The starting design is a 64-residue minibinder against a Streptomyces protein containing a bifunctional DNA primase/polymerase N-terminal domain. Nothing here is assayed: every structure and every effect on binding is a model's prediction.

Target: MVGLEWMPPPGTVWAVEAGEYWDAVRVDRSLGLLALKELGDSAGPVIQDPWGKILYFLVPPGSTRDWDVEHTVPCGPSHYVGVPPLEAEEHSLHWVIPPGRGRGCTRPADLRRELLCVIRPRAVVPGGPTGTRAHEGGSLERAH

Starting binder: MIVTIENKDKKVTLTQPLDPSEYKSMSDLIEAAGKLAKKHGKGKAQVNLIEDGDIVDSITVLPR

Co-folded model of the target and the binder:
């Protein structure tokens, strides 16, 4: 096990100030889970608070300074994030995606893109794959 | 439930029983506890939730 300075030992939850080891983006669980599904293997560590229905995406330190995604809370210096131990069970604060060897934080641009996609579907980057539904009013249909 | 136990010198420990109807989230409680602990100390802090005079849980606030 890699000894991270900010990871609590078993049986303990730590409140860790964001800004030094990572920043975090807090978002309602329903939106966060949708973004997480789209991120797939690109997602870094994610904490869930099941009672608050909150996800925290860990992002590189400093990444939230100019963060402007609606319906999310950027957590940098002066914010505290509850960090569960690796073995925490799903009935309490726990890891949806734990930190591990080689697993880096979620890239801010990827997180922003996927959150905006689920919050404002029509803000999706033009020229990406289109579903058969509803970018209505847009001419996203190909000739063939 | 929020327990306002002030720092004893440089230690603040907060403990919360699991009762969703009394709190909006554990995360909100943790943020409040971290800010309180930072205000009162520079080392590790423990924040205890006290119910009926007993410590029922604790959270450690990590110093930078």
């Amino acid at each position: 096990m890699v000894g991270l300075e900010w990871m609590p030992p078993p049986g303990t939850v730590w409140a860790v100030e964001a800004g030094e080891y990572w920043d975090a983006v807090r978002v309602d669980r329903s939106l966060g889970l949708l973004a997480l599904k789209e991120l797939g293997d690109s997602a870094g560590p994610v904490i869930q608070d099941p009672w608050g229905k909150i996800l925290y995406f860990l992002v590189p330190p400093g990444s939230t300074r100019d963060w402007d995604v609606e319906h999310t809370v950027p957590c940098g210096p002066s914010h505290y994030v509850g960090v569960p131990p690796l073995e925490a069970e799903e009935h309490s604060l726990h890891w949806v995606i734990p930190p591990g060897r080689g697993r880096g934080c979620t890239r801010p641009a990827d997180l922003r893109r996927e959150l905006l996609c689920v919050i404002r579907p029509r803000a999706v980057v033009p020229g990406g794959p289109t579903g058969t539904r509803a970018h209505e009013g847009g001419s996203l249909e190909r000739a063939h | 439930m929020i327990v306002t136990i002030e720092n004893k010198d440089k230690k603040v420990t907060l403990t919360q029983p699991l009762d969703p109807s009394e709190y909006k989230s554990m995360s909100d409680l943790i943020e409040a506890a971290g800010k309180l602990a930072k205000k009162h100390g520079k080392g590790k802090a423990q924040v205890n939730l006290i119910e009926d005079g007993d410590i029922v849980d604790s959270i450690t606030v990590l110093p930078r």

The binder's fourth strand runs alongside target V13 to A15, pairing backbones through T60 and L62. Its first helix lies across the neighbouring surface: S27 hydrogen-bonds to target D49 and Y56, I30 rests on target A15 and G82, and K35 and K38 lean on target Y80. Salt bridges join binder D28 to target R26, and binder K38 and R64 to target E17. Each variant is compared with the template, the best design so far.

## Variant 1

The S27->V variant should bind less tightly than the template. The model cannot place it reliably, probably because valine lacks the hydroxyl that serine offers to target D49 and Y56.

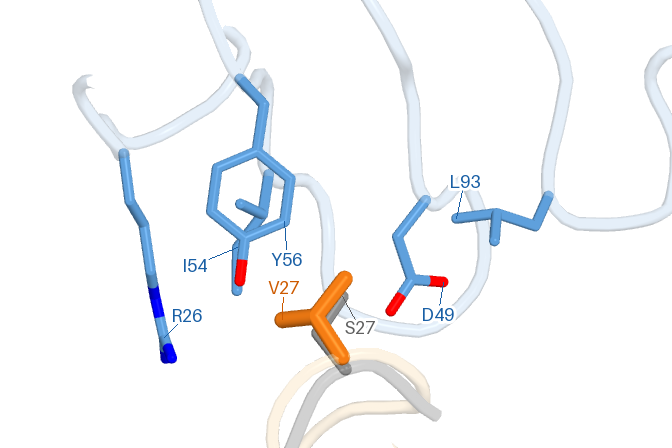
S27->V near target D49 and Y56, with the old side chain gray, the new one orange and target residues blue. Here and below, any dashes link polar atoms that lie close in one sampled model; a bond that most other predictions lack is treated as absent in the text.

## Variant 2

Carrying D28->G, E31->M and L62->F, the modelled binder seems weaker, and its docking is uncertain. It gives up the carboxylates that met target R26 and H79 and puts a ring against target W14 and V16; any of these could be responsible.

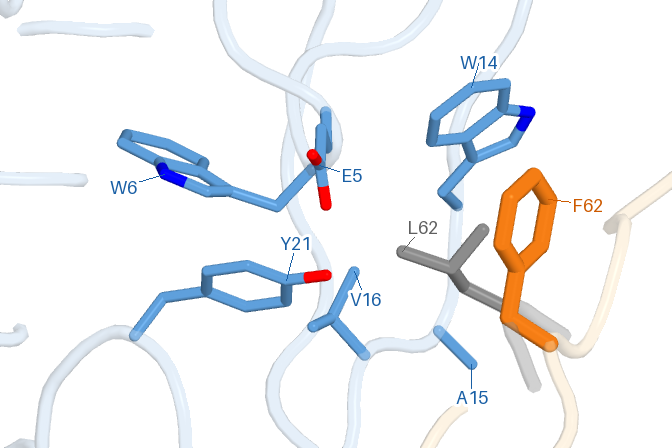
L62->F beside target W14, A15 and V16.

## Variant 3

With S27->E, I30->M and E31->I, predicted engagement is reduced, and no dependable complex emerges. Glutamate at 27 would bring negative charge up to target D49, a plausible liability, though it is not tested alone.

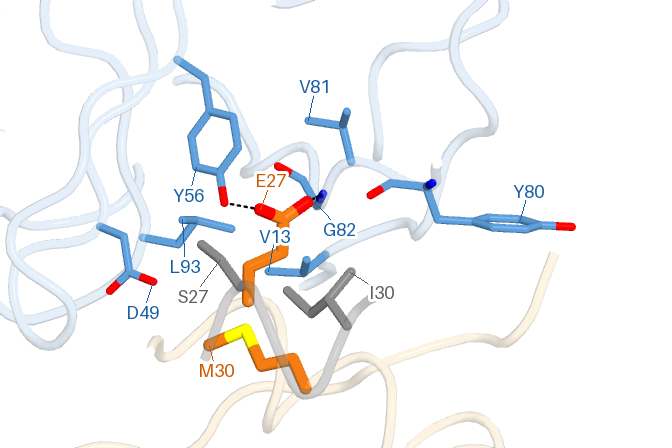
S27->E and I30->M near target D49, Y56 and G82.

## Variant 4

The K38->Y, V61->Y, R64->E variant is expected to engage less strongly. Its placement is unresolved, but both positive partners of target E17 are gone, one replaced by a potentially repelling acid.

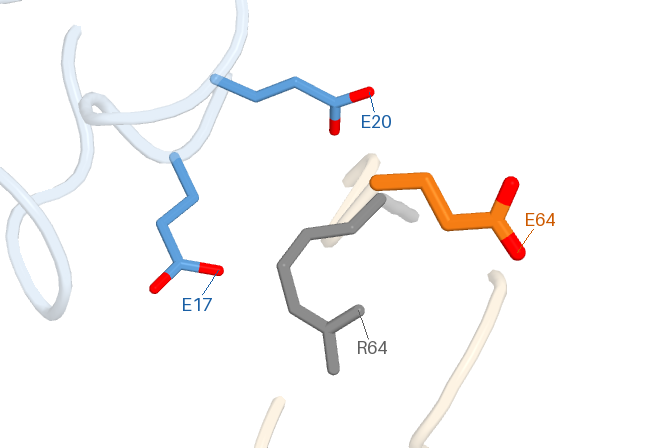
R64->E with target E17 and E20.

## Variant 5

With P17->D and E31->D, predicted binding improves. Binder position 17 has no lasting contact before or after. At 31, the shorter acid trades a hydrogen bond with target H79 for one to the backbone of target Y80, perhaps a more rigid anchor. Both mutations enter the template, their shares unknown.

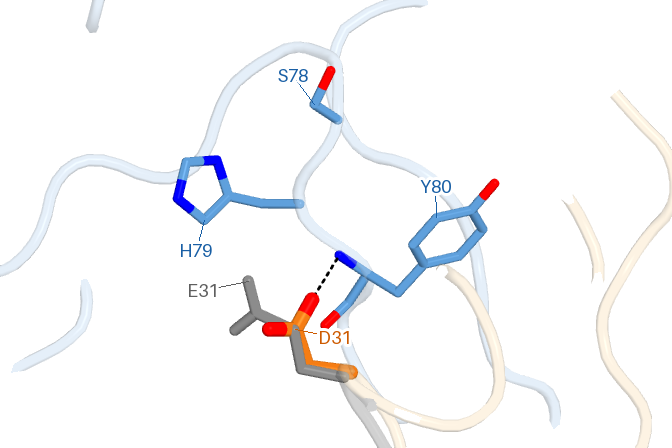
E31->D beside target S78, H79 and Y80.

## Variant 6

The L14->V, M26->F, L62->I variant should bind more tightly. Binder V14 stays off the interface, while F26 adds ring contacts with target W51 and L93. I62 gives up target W6, keeps W14 and V16, and extends the backbone pairing to E17, although T60 loses its bond to target V13. Binder R64 now bonds to the E17 backbone and reaches target G19 and P77. Isoleucine's preference for strands may help, but the three mutations are carried forward as a set.

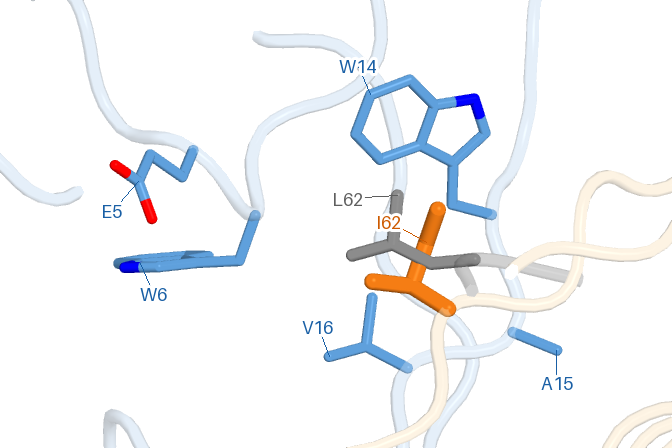
L62->I among target W6, W14 and V16.

## Variant 7

Modelled with K38->M, the binder seems no different in strength. Methionine still lies against target Y80 but cannot form the salt bridge to E17, suggesting that this charge is dispensable. The template keeps lysine.

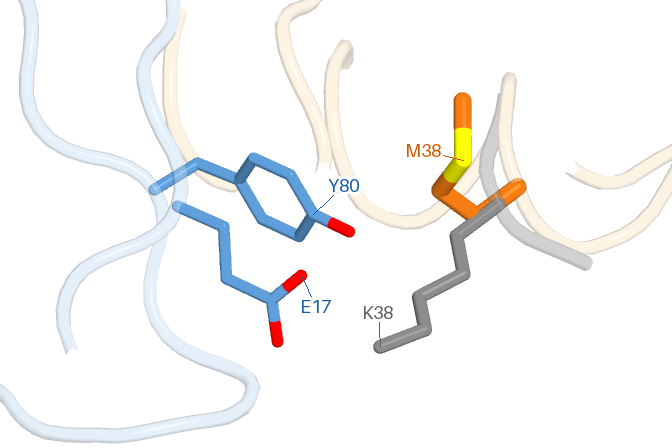
K38->M with target E17 and Y80.

## Variant 8

With K35->E, K38->R and I62->Q, predicted engagement falls sharply, and the model finds no convincing fit. Both lysines had touched target Y80, and glutamine puts a polar group where isoleucine met target W14 and V16. The causes cannot be separated.

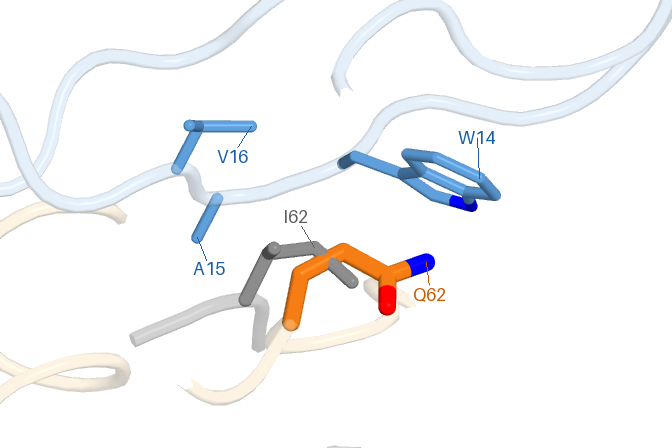
I62->Q beside target W14, A15 and V16.

## Variant 9

The I62->T variant is predicted to engage less strongly. Threonine keeps target W14 and A15 but loses V16 and the backbone bond to E17, while binder R64 slips off target G19 and P77. T60 regains target V13, evidently without compensating. Since threonine is also beta-branched, nonpolar bulk seems to matter here.

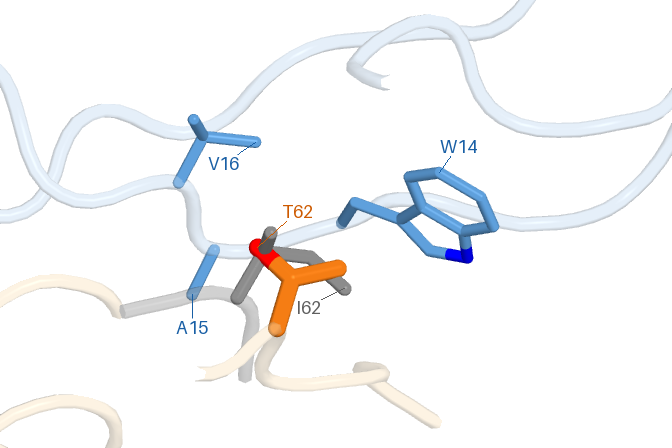
I62->T next to target W14, A15 and V16.

## Variant 10

With T60->V, computed binding holds steady. Valine preserves the contact with target W14 and the backbone bond to A15, so the hydroxyl appears to add little. The template is unchanged.

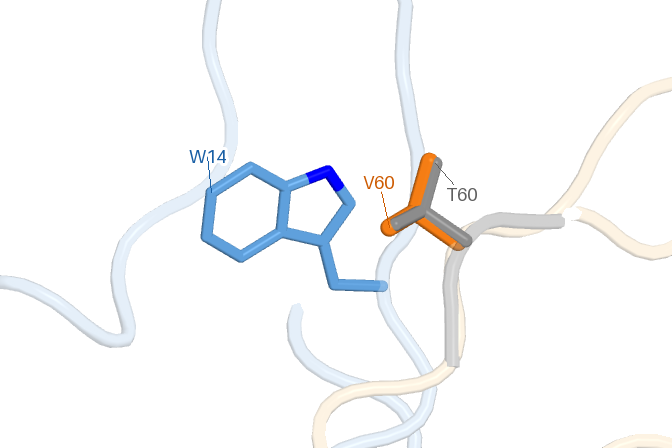
T60->V against target W14.

## Variant 11

The L49->F variant should bind more tightly, and it becomes the template. Neither residue at this position in the binder's third strand keeps contact with the target, so the contacts do not explain the gain.

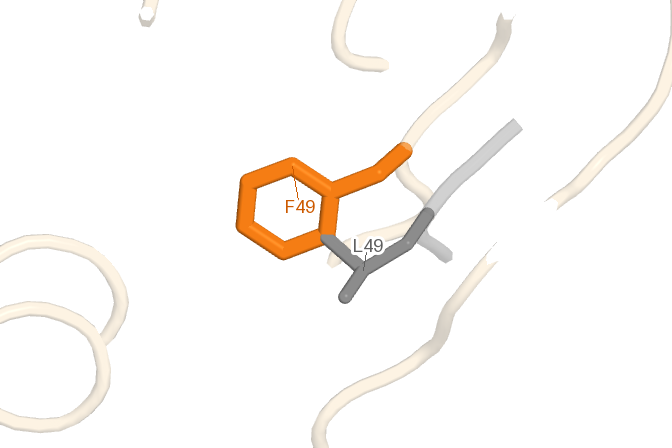
L49->F, with no target residue near enough to draw.

## Variant 12

With V61->P and R64->Y, the modelled binder seems much weaker. Proline loses target Y80 and only grazes A15, and it generally sits badly in a strand. Tyrosine abandons arginine's salt bridge to target E17 and its hold on G19, E20 and P77. Either loss could matter.

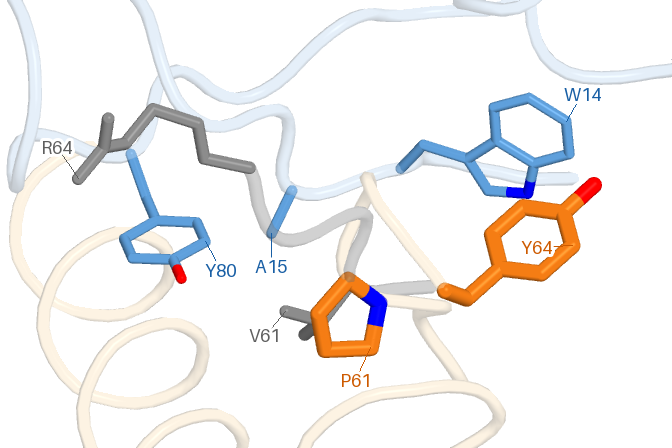
V61->P and R64->Y with target W14, A15 and Y80, the old binder overlaid on the new pose.

## Variant 13

Under I30->T and D31->Y, predicted engagement drops steeply. Threonine still meets target A15 and G82, though with a more polar surface, while tyrosine loses the bond to the target Y80 backbone. Binder D28 also parts from target R26, and K35 from Y80, suggesting that the helix is less well seated.

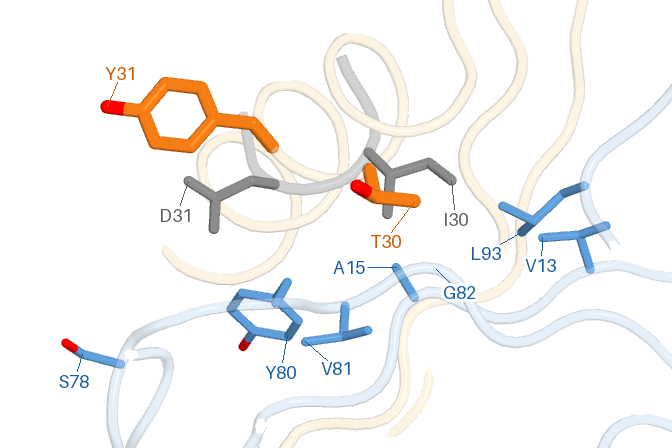
I30->T and D31->Y near target A15, Y80 and G82.

## Variant 14

The I30->F, K35->R variant is expected to engage about as strongly as the template. Phenylalanine additionally reaches target V13 and L93, and arginine keeps target Y80 while bonding to the S78 backbone. The extra contacts bring no evident net benefit, and neither mutation is kept.

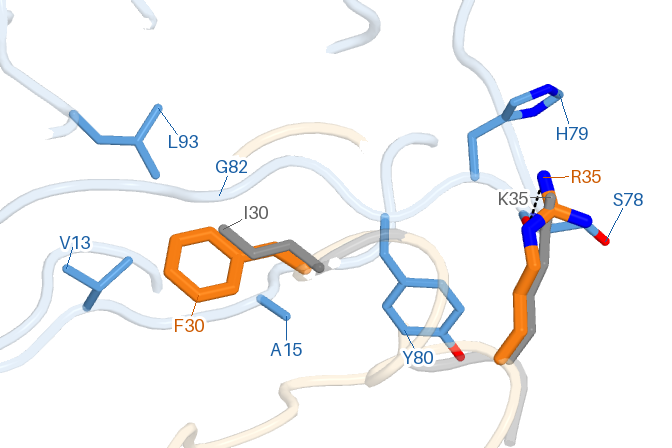
I30->F and K35->R among target V13, S78, Y80 and L93.

## Variant 15

With I62->P, predicted binding weakens. Proline still touches target W14, but loses V16 and the backbone bonds to A15 and E17. It has no amide hydrogen to donate, which probably frays this end of the strand pairing.

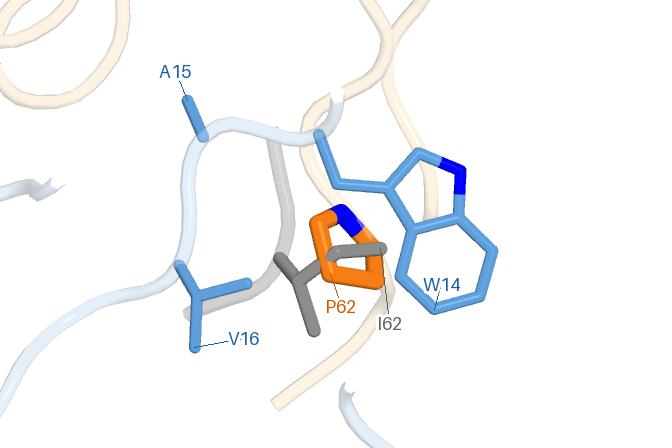
I62->P alongside target W14, A15 and V16.

## Variant 16

The K35->E, I62->V, R64->K variant should bind far less tightly. Glutamate merely brushes target S78 and Y80, valine loses target V16 and E17, and lysine, despite its charge, fails to reproduce arginine's grip on E17. The blame may be shared.

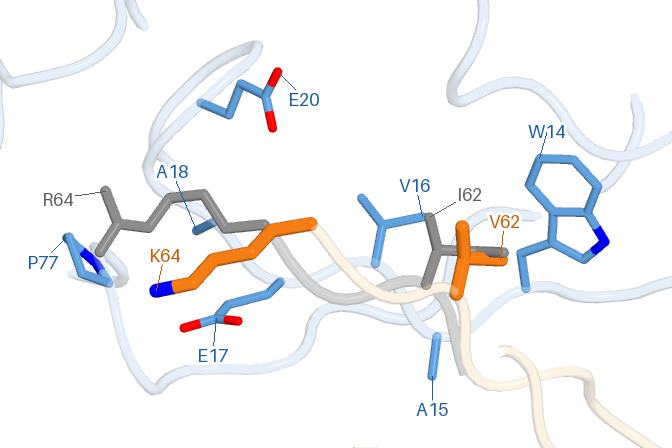
I62->V and R64->K near target W14, V16, E17 and E20.

## Variant 17

T60->V, now modelled on the template containing F49, again seems to leave binding unchanged. Valine keeps target W14 and A15 and adds a backbone bond to V13, while binder F26 loses target L93. Threonine stays.

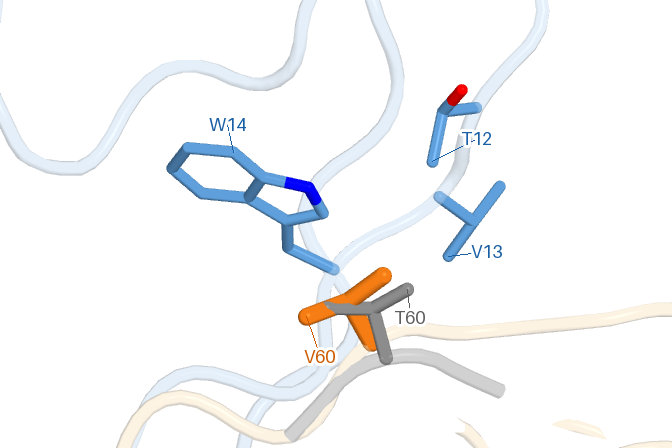
T60->V beside target T12, V13 and W14.

## Variant 18

With K38->F, K44->E and I62->A, predicted engagement is reduced. F38 forfeits the salt bridge to target E17, and E44, in a binder loop, loses a marginal contact with target W14. Alanine at 62 loses target V16 and E17, as threonine did, making it a plausible culprit.

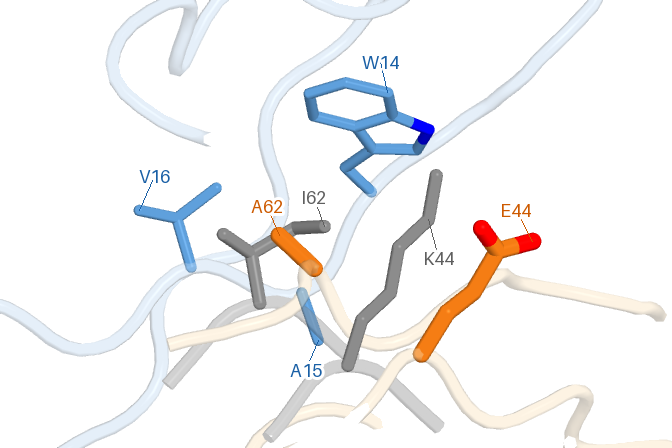
I62->A and K44->E near target W14, A15 and V16.

## Variant 19

The K38->F variant is predicted to engage more strongly, and it is kept. Phenylalanine gives up the salt bridge to target E17 and only skims Y80, so the contacts leave the gain unexplained. It does suggest that the previous variant's setback came from its other mutations.

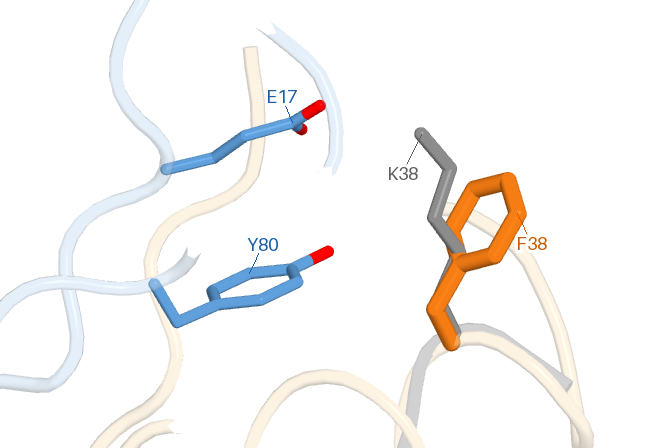
K38->F with target E17 and Y80.

## The resulting design

The best design overall combines L14->V, P17->D, M26->F, E31->D, K38->F, L49->F and L62->I. It is predicted to bind far better than the starting design, with a confidently modelled interface.

Final binder: MIVTIENKDKKVTVTQDLDPSEYKSFSDLIDAAGKLAFKHGKGKAQVNFIEDGDIVDSITVIPR

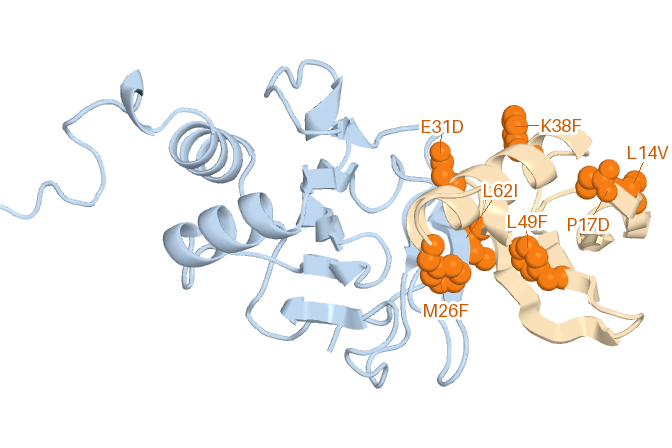
The whole final complex, target pale blue and binder pale orange, with side chains that differ from the start as orange spheres.

## What this target wants

The predictions favor a binder strand paired with the target backbone at A15 and E17. Isoleucine at binder 62 covers target W14 and V16; smaller residues and proline lose V16 and shorten the pairing. Position 60 accepts threonine or valine. V61 against target Y80 and R64 along target E17 to P77 look worth keeping, though they were only replaced alongside other mutations.

On the helix, the predictions favor serine at 27 for target D49, an acid at 28 for target R26, and aspartate at 31 for the target Y80 backbone. They also favor hydrophobic residues at 26 and 30, facing target V13, A15, G82 and L93, and lysine or arginine at 35 over Y80. Apart from serine 27, these preferences rest on combined mutations. Position 38 needs no charge, and phenylalanine is favored both there and at binder 49, for reasons the contacts do not reveal.

The changes to avoid are proline in the pairing strand, a small or polar residue at 62, loss of the hydroxyl at 27 and, more tentatively, acids at 35 or 64.